The target was an anti-sigma factor antagonist from Nonomuraea.

Target sequence: MAVHGALDLNTSPHLEHELAKVCRQQNPPLVIMDLSGVEFCDSSGLSSLVRVWRQIDHDGGALVLIGLHGTCERLLRRTGLLERIFPAHPTLAQAQDALTRAQR

Starting minibinder sequence: SLEEKYMFMFIFFVAVEDMLIEAGLSRRKRRRLERILDRADELVRRREYGRRFRRIARRFLRFIKTLSPEYRRIVYRELRNFIEFQRRNN

Predicted structure:
Amino acid sequence: MAVHGALDLNTSPHLEHELAKVCRQQNPPLVIMDLSGVEFCDSSGLSSLVRVWRQIDHDGGALVLIGLHGTCERLLRRTGLLERIFPAHPTLAQAQDALTRAQR
Amino acid sequence: SLEEKYMFMFIFFVAVEDMLIEAGLSRRKRRRLERILDRADELVRRREYGRRFRRIARRFLRFIKTLSPEYRRIVYRELRNFIEFQRRNN
């Protein structure tokens, strides 16, 4: 699942809508979110990501991030969310491996 | 939920910190802001919400009032977005 442009108040409804579709199609939902196309991120965007993670976690799934950079990476690190909620991996292969282990 | 609200509020504080630092906030002001946010982070990690967290939020608001209009404008823009996010999700 790739995200482009901004992760903010205006784009968060689209993100949440796309997640709902994934969750209906996969049980449990196993999601790799590619943030490499995200050039801007604010508090609303990050909060929406937390809501997305909570839905996936509630459904027994897993969410991993790839492509972190810039503002989004700074905010995720400063909030401690990378430590507590969002495992991040440098490559798609590593993210896929992490999801396989989470299913155990 | 109540924990979710405090988490979002902390995320808001952090976003403001990053925006102010990127806008060139002085080293002295940055250090004060970092201390406030480090305390808020500690409370979030320990799930210590309520009165203690509200006290830190008041310190944050007091700090914002010491800023020039240019920096306060950055904060108020992000606050408006945060309030709208809260309204939409409640």
């Amino acid at each position: 699942m790739a995200v482009h442009g901004a992760l903010d108040l205006n784009t968060s409804p689209h993100l949440e809508h796309e997640l709902a579709k994934v969750c209906r199609q996969q049980n449990p939902p196993l999601v790799i979110m590619d943030l490499s196309g995200v050039e801007f991120c604010d508090s609303s965007g990050l909060s929406s990501l937390v809501r997305v993670w909570r839905q996936i976690d509630h459904d027994g799934g897993a969410l991993v991030l790839i492509g972190l950079h810039g503002t989004c990476e700074r905010l995720l690190r400063r909030t401690g969310l990378l430590e507590r909620i969002f495992p991040a991996h440098p490559t798609l292969a590593q993210a896929q491996d992490a999801l396989t282990r989470a299913q155990r | 939920s109540l924990e979710e609200k405090y988490m979002f509020m902390f995320i808001f504080f952090v976003a403001v910190e990053d925006m102010l630092i990127e806008a060139g906030l002085s080293r002295r002001k940055r250090r004060r802001l970092e201390r406030i946010l480090d305390r808020a982070d500690e409370l979030v990690r320990r799930r210590e919400y309520g009165r203690r967290f509200r006290r830190i939020a008041r310190r944050f608001l007091r700090f914002i009032k010491t800023l020039s209009p240019e920096y306060r404008r950055i904060v108020y823009r992000e606050l408006r977005n945060f309030i709208e996010f809260q309204r939409r999700n409640n």

Every structure and binding outcome below came from a prediction, not a measurement.

## Mutant 1

Modeling suggested that Glu3 to Asp, Asp18 to Arg, Phe85 to Tyr and Arg88 to Trp greatly loosened binding relative to the parent sequence (the best design so far). The mutant could not be placed reliably, so its contacts were unknown. Binder Asp18 had formed a salt bridge with target Arg74, making charge repulsion one possible cause. The edits were dropped.

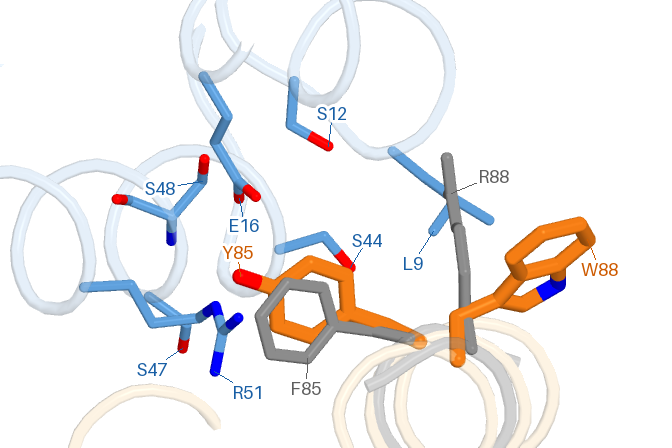
Phe85 to Tyr and Arg88 to Trp, overlaid on the parent's pose near target Leu9 and Arg51, with old side chains gray, new ones orange and target residues blue. In every panel, a dashed line is a polar contact in that particular model; the text goes by what most predictions agree on, which may be fewer bonds.

## Mutant 2

Within the binder, Glu4 to Leu and Met9 to Leu increased predicted affinity. In the first helix, position 4 traded a salt bridge with target Arg54 for packing against it, plausibly because arginine offers a hydrocarbon stem as well as a charge. Position 9 made no lasting contact before or after, while binder Met7 gained packing against target Val50 and Ile85. Both edits were carried forward.

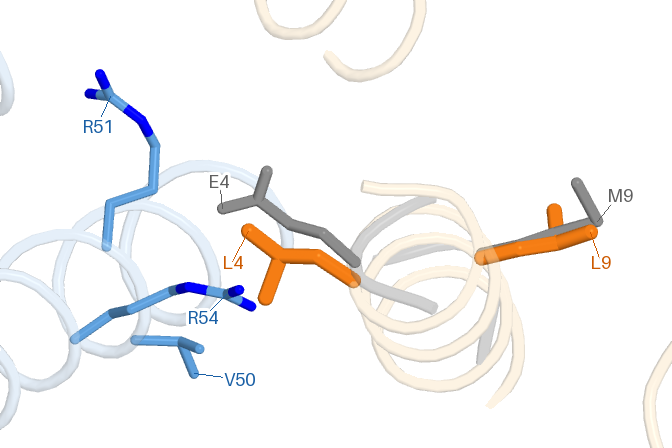
Glu4 to Leu and Met9 to Leu, with target Val50, Arg51 and Arg54.

## Mutant 3

Introducing Met7 to Leu, Glu22 to Gln and Phe82 to Tyr gave tighter modeled binding. Binder Leu7 still met target Val50 but exchanged Ile85 for Leu81, perhaps fitting that hydrophobic patch better. Binder Gln22 rested against target Arg74 without the former salt bridge, and position 82 remained peripheral. All three edits entered the parent sequence.

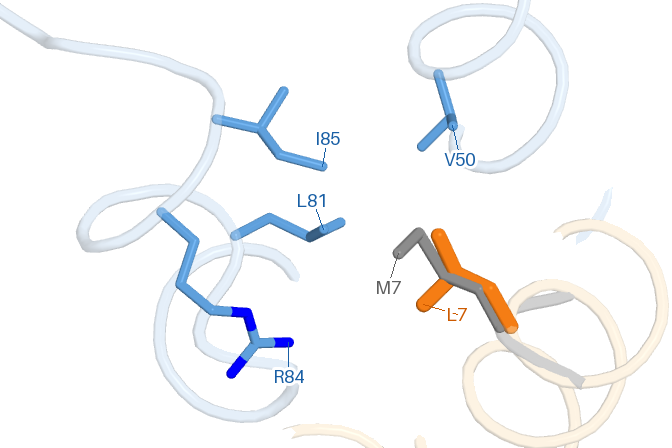
Met7 to Leu, with target Val50, Leu81 and Ile85.

## Mutant 4

With Glu34 to Arg and Phe85 to Val, the predicted interaction was greatly weakened. In the binder's fourth helix, Val85 still reached target Leu9 and Ser44 but lost the ring's contacts with Ser47, Ser48 and Arg51. In its second helix, Arg34 brought positive charge close to target Arg78. Repulsion may have contributed, along with packing lost from the first helix. Neither edit was kept.

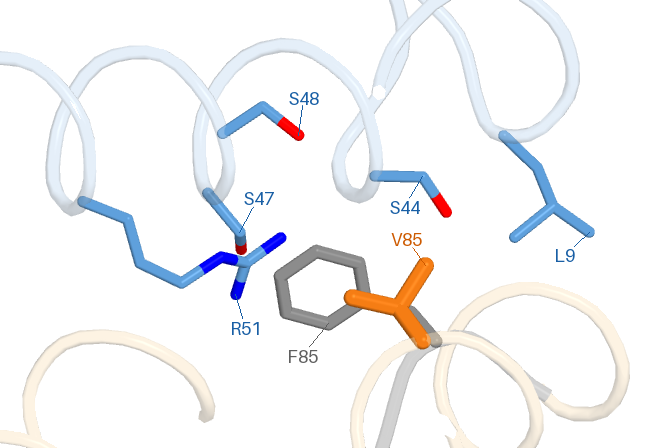
Phe85 to Val, with target Leu9, Ser44 and Arg51.

## Mutant 5

Taken together, Phe12 to Gln, Asp41 to Glu, Glu78 to Asp and Glu84 to Asp were predicted to leave binding far looser. Binder Glu41 gained a salt bridge with target Arg78. However, position 78 lost its hydrogen bonds to target Ser43, and position 84 its contact with target Leu9, possibly because aspartate has glutamate's charge but less reach. The parent sequence stood.

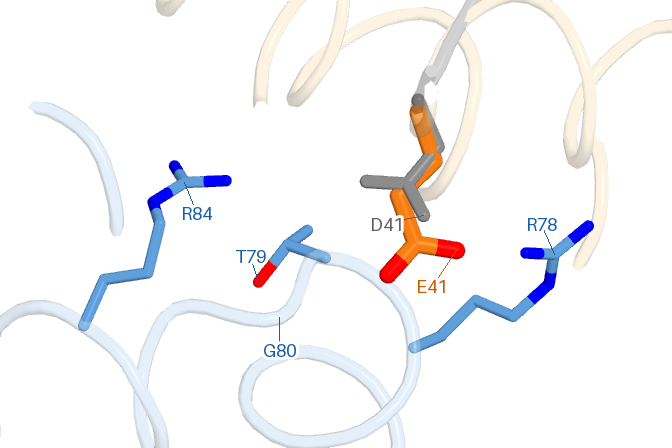
Asp41 to Glu, with target Arg78, Thr79 and Arg84.

## Mutant 6

The modeled complex suggested that Val14 to Ser, Asp18 to Leu and Phe85 to Asn loosened binding sharply. Binder Val14 had nestled against target Leu75, Arg78 and Thr79, which the small, polar serine only grazed, and Leu18 could not form the salt bridge with target Arg74. New contacts, including a hydrogen bond from binder Asn85 to target Arg51, apparently did not compensate. The edits were discarded.

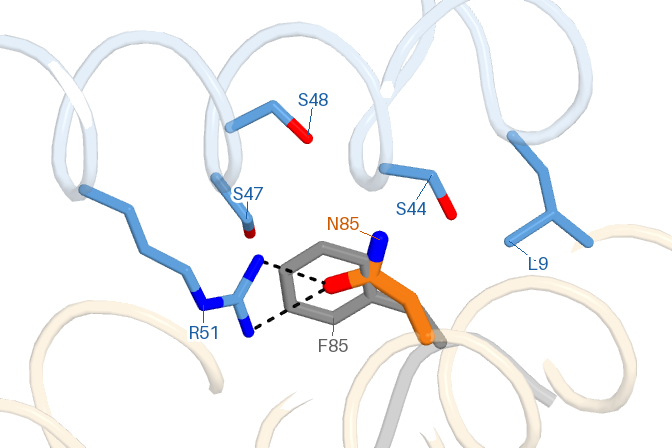
Phe85 to Asn, with target Leu9, Ser44 and Arg51.

## Mutant 7

In the binder's first helix, Leu7 to Phe, Ile11 to Val and Ala15 to Ser decreased computed affinity. Position 7 lost touch with target Val50, and the shortened position 11 with target Leu81. The poorer hydrophobic fit probably outweighed a new hydrogen bond from binder Ser15 to the backbone of target Ser43. The parent sequence was retained.

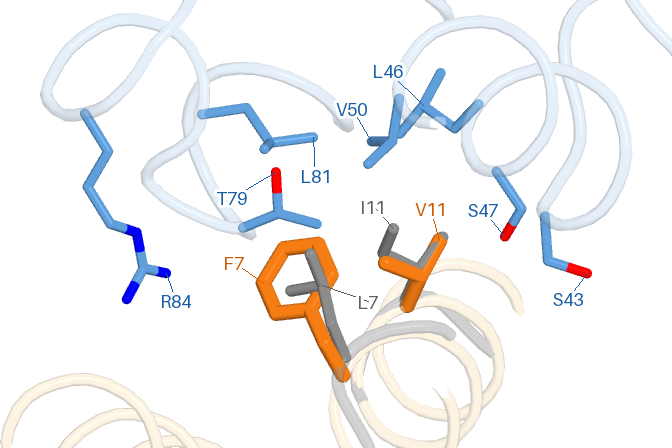
Ile11 to Val and Leu7 to Phe, with target Leu46, Val50 and Leu81.

## Mutant 8

When Phe8 to Gln, Glu17 to Ala and Glu84 to Met were introduced, predicted binding held about steady. Position 8 kept target Ser47 but lost Val50 and Arg51, while position 84 still touched target Leu9. Position 17 gave up its salt bridge with target Arg78, but binder Glu34 formed one instead, suggesting that nearby acids could cover for each other. The edits were not adopted.

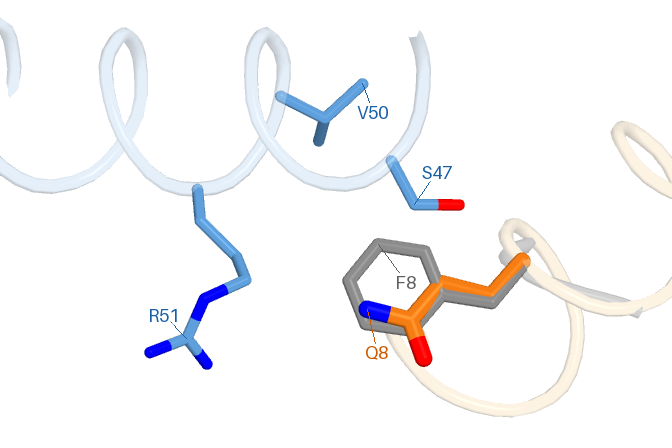
Phe8 to Gln, with target Ser47, Val50 and Arg51.

## Mutant 9

In the mutant carrying Arg30 to Gln and Arg47 to Lys, the modeled interaction was essentially preserved. Neither binder position, one in the second helix and one in a loop, engaged the target consistently before or after, which probably explained the tolerance. The parent sequence did not change.

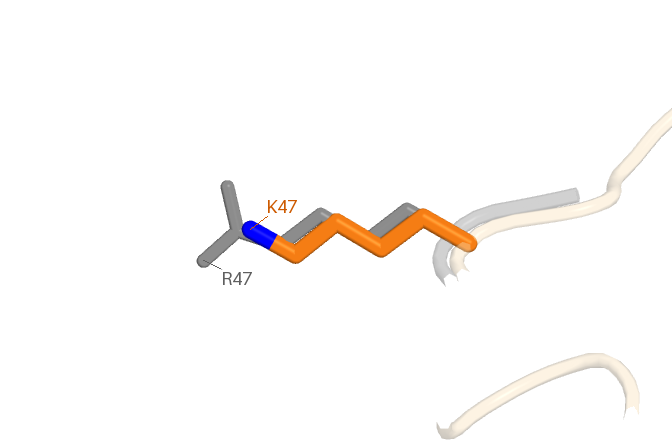
Arg47 to Lys, with no target residue near enough to draw.

## Mutant 10

As a set, Asp41 to Tyr, Val44 to Leu, Ser68 to Glu and Phe85 to Asp were predicted to tighten binding. Binder Asp85 gave up the ring's broad packing, but stayed against target Leu9 and Ser44 and formed a salt bridge with target Arg51. Binder Tyr41 only brushed the target, and Leu44 and Glu68 made no lasting contact.

The new charge pair was a plausible cause, though it was not tested alone. The gain came despite losses elsewhere, including a salt bridge from binder Arg45 to target Glu83. All four edits joined the parent sequence.

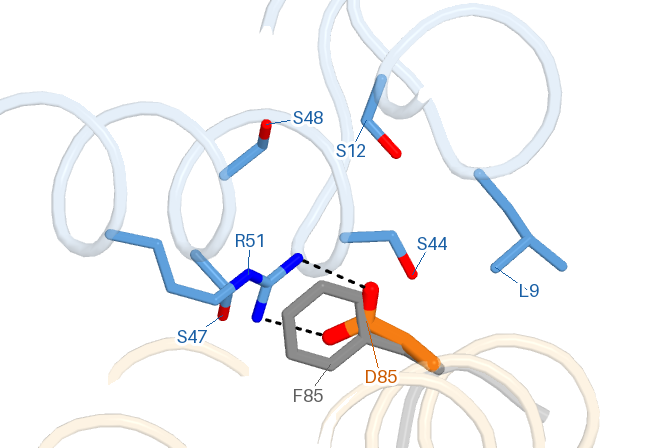
Phe85 to Asp, with target Leu9, Ser44 and Arg51.

## Mutant 11

The model indicated that Glu17 to Tyr and Asp85 to Tyr loosened binding. Each edit replaced a salt bridge with packing, against target Arg78 and Arg51 respectively, and binder Asp38 also lost its bridge to Arg78. Although binder Tyr85 covered more surface and hydrogen-bonded to the backbone of target Ser48, charge pairing seemed more valuable here. Both edits were dropped.

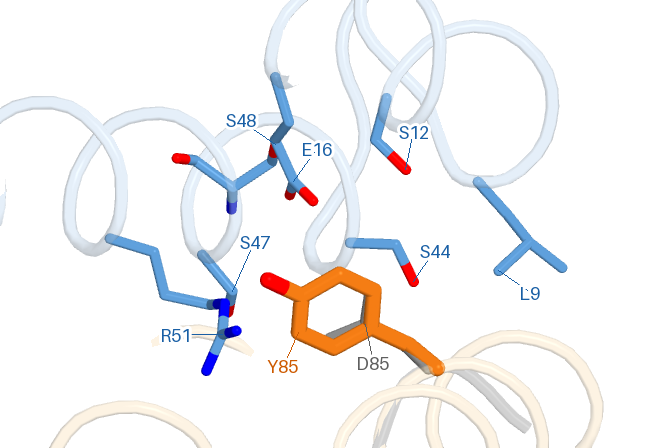
Asp85 to Tyr, with target Ser47, Ser48 and Arg51.

## Mutant 12

Within the binder, Leu7 to Ile, Phe10 to Tyr and Asp85 to Phe greatly decreased predicted affinity. Phe85 recovered its earlier packing at the cost of the salt bridge with target Arg51. Binder Ile7, branched closer to the backbone than leucine, lost target Leu81, while Tyr10 stayed against target Thr79. Either loss could have mattered, and the parent sequence was kept.

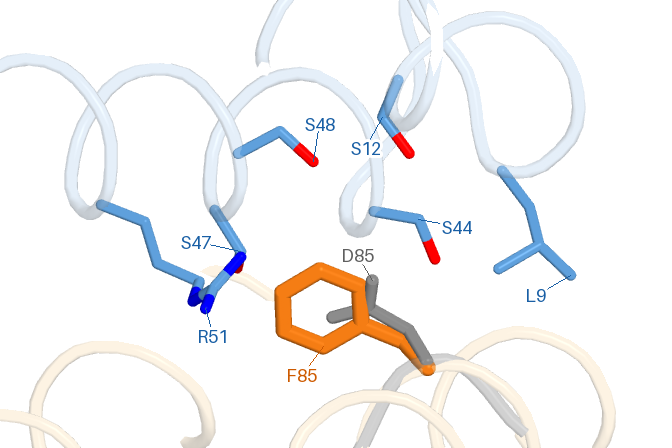
Asp85 to Phe, with target Leu9, Ser47 and Arg51.

## Mutant 13

Introducing Leu37 to Met, Asp38 to Met, Asp85 to Arg and Asn89 to Ser gave far looser computed binding. No dependable pose emerged, so only the old contacts offered clues. Binder Asp38 and Asp85 had paired with target Arg78 and Arg51, respectively. Both acids were now gone, and the new arginine may have repelled Arg51. None of the edits was retained.

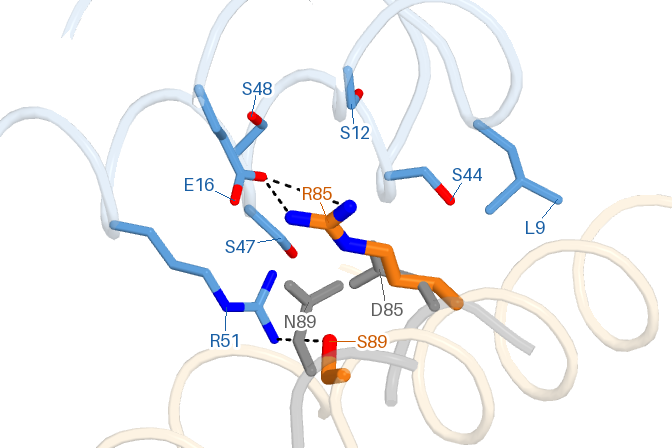
Asp85 to Arg and Asn89 to Ser, with target Leu9, Glu16 and Arg51.

## Mutant 14

With Tyr41 to Lys and Glu84 to His, the predicted interaction stayed about the same. Binder Lys41 hydrogen-bonded to the backbone of target Arg78, and His84 maintained contact with target Leu9. Binder Arg88 lost its hydrogen bond to target Ser12, so gains and losses may have balanced. The parent sequence stood.

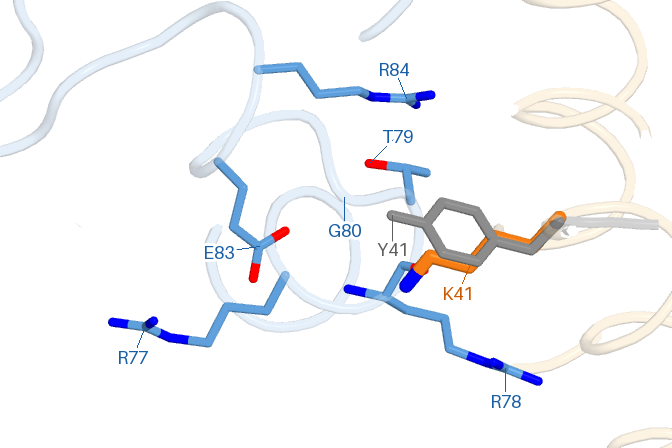
Tyr41 to Lys, with target Arg78, Thr79 and Glu83.

## Mutant 15

As a pair, Ala15 to Leu and Arg88 to Val were predicted to make binding much weaker. Binder Arg88 had packed against target Leu9 and Pro13 and hydrogen-bonded to Ser12 and the Leu9 backbone, and valine kept none of this. Binder Leu15 reached target Asp42 as well as Ser43, but its bulk may have caused crowding, since binder Glu78 lost its hydrogen bond to the Ser43 backbone. The pair was discarded.

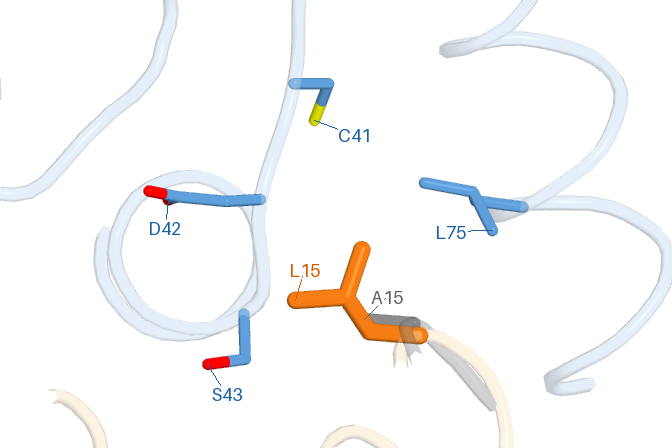
Ala15 to Leu, with target Asp42, Ser43 and Leu75.

## Mutant 16

The modeled complex suggested that Tyr82 to Ser and Asn89 to Asp loosened binding. Position 82 skimmed the target in either form. Binder Asp89 replaced a hydrogen bond to target Arg51 with a salt bridge, but also lay near target Glu16. That like charge, or the loss of the hydrogen bond from binder Arg88 to target Ser12, may have outweighed the new pairing. Neither edit was kept.

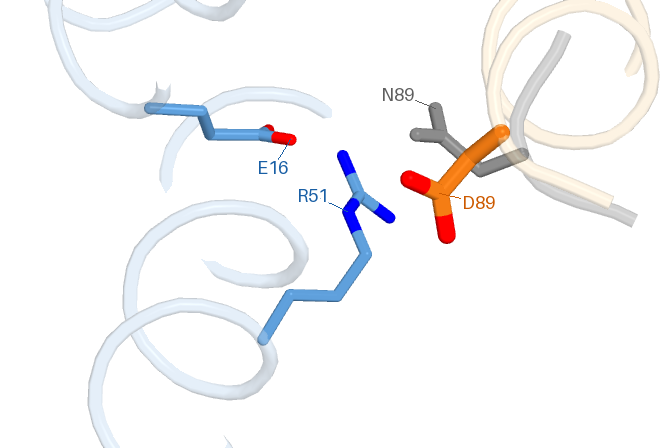
Asn89 to Asp, with target Glu16 and Arg51.

## Mutant 17

In the binder's first helix, Leu4 to Asp and Phe8 to Leu lowered predicted affinity. Asp4 formed a salt bridge with target Arg54 in place of packing, and Leu8 lost target Val50. Mutant 8 had tolerated losing that Val50 contact, which pointed tentatively to position 4 as the cause. The parent sequence was retained.

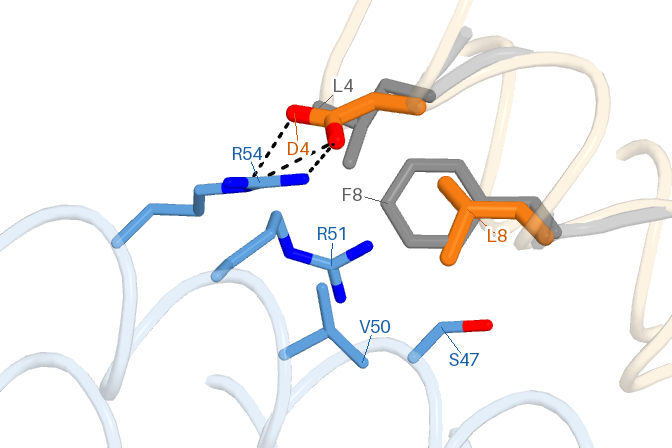
Phe8 to Leu and Leu4 to Asp, with target Ser47, Val50 and Arg54.

## Mutant 18

Introducing Leu4 to Arg and Glu34 to Gln led to looser modeled binding. Binder Arg4 still lay against target Arg54, but now brought a like charge that probably repelled it. Position 34 only grazed target Arg78 before and after. The edits were not carried forward.

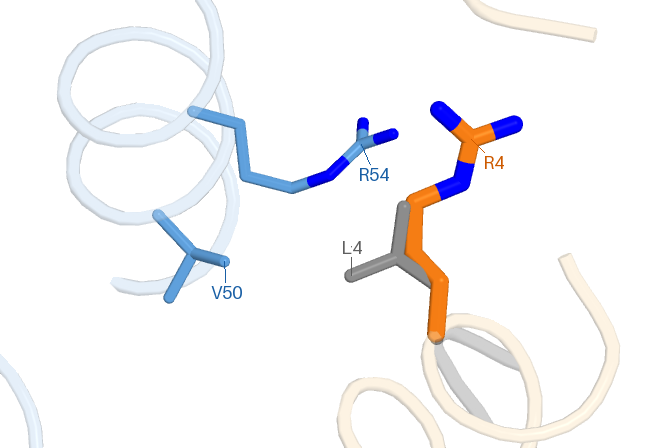
Leu4 to Arg, with target Val50 and Arg54.

## What the predictions favored

Mutant 10 was the best design overall, with a confidently modeled interface and far better predicted binding than the start. It combined the edits of mutants 2, 3 and 10.

Final sequence: SLELKYLFLFIFFVAVEDMLIQAGLSRRKRRRLERILDRAYELLRRREYGRRFRRIARRFLRFIKTLEPEYRRIVYRELRNYIEDQRRNN

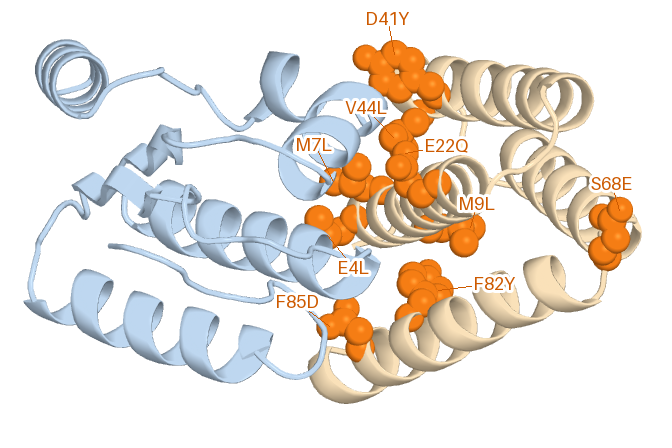
The final complex, with the target pale blue, the binder pale orange and side chains that differ from the start as orange spheres.

Because edits always came in groups, preferences at single positions remained inferences. Along the binder's first helix, the predictions favored a hydrophobic face: Leu4 against target Arg54, Leu7 and Ile11 on the patch formed by target Leu46, Val50 and Leu81, Phe10 and Val14 at target Thr79, and a small Ala15 beside target Ser43.

Around that face they favored acids, with binder Asp18 at target Arg74, Glu17 and Asp38 at target Arg78, and Asp85 at target Arg51. In the fourth helix, long polar side chains appeared useful, with binder Glu78 reaching target Ser43 and binder Arg88 reaching target Leu9, Ser12 and Pro13. Binder positions 30 and 47 tolerated the edits tried, and positions 41 and 84 accepted several side chains.

The predictions argued against shortening binder residues 11, 14, 78 or 88, enlarging residue 15, or giving up the acid at 85 for an aromatic ring. They also disfavored a charge at position 4, an acid at 89 near target Glu16, and arginine at 18, 34 or 85, where it would face the target's own arginines.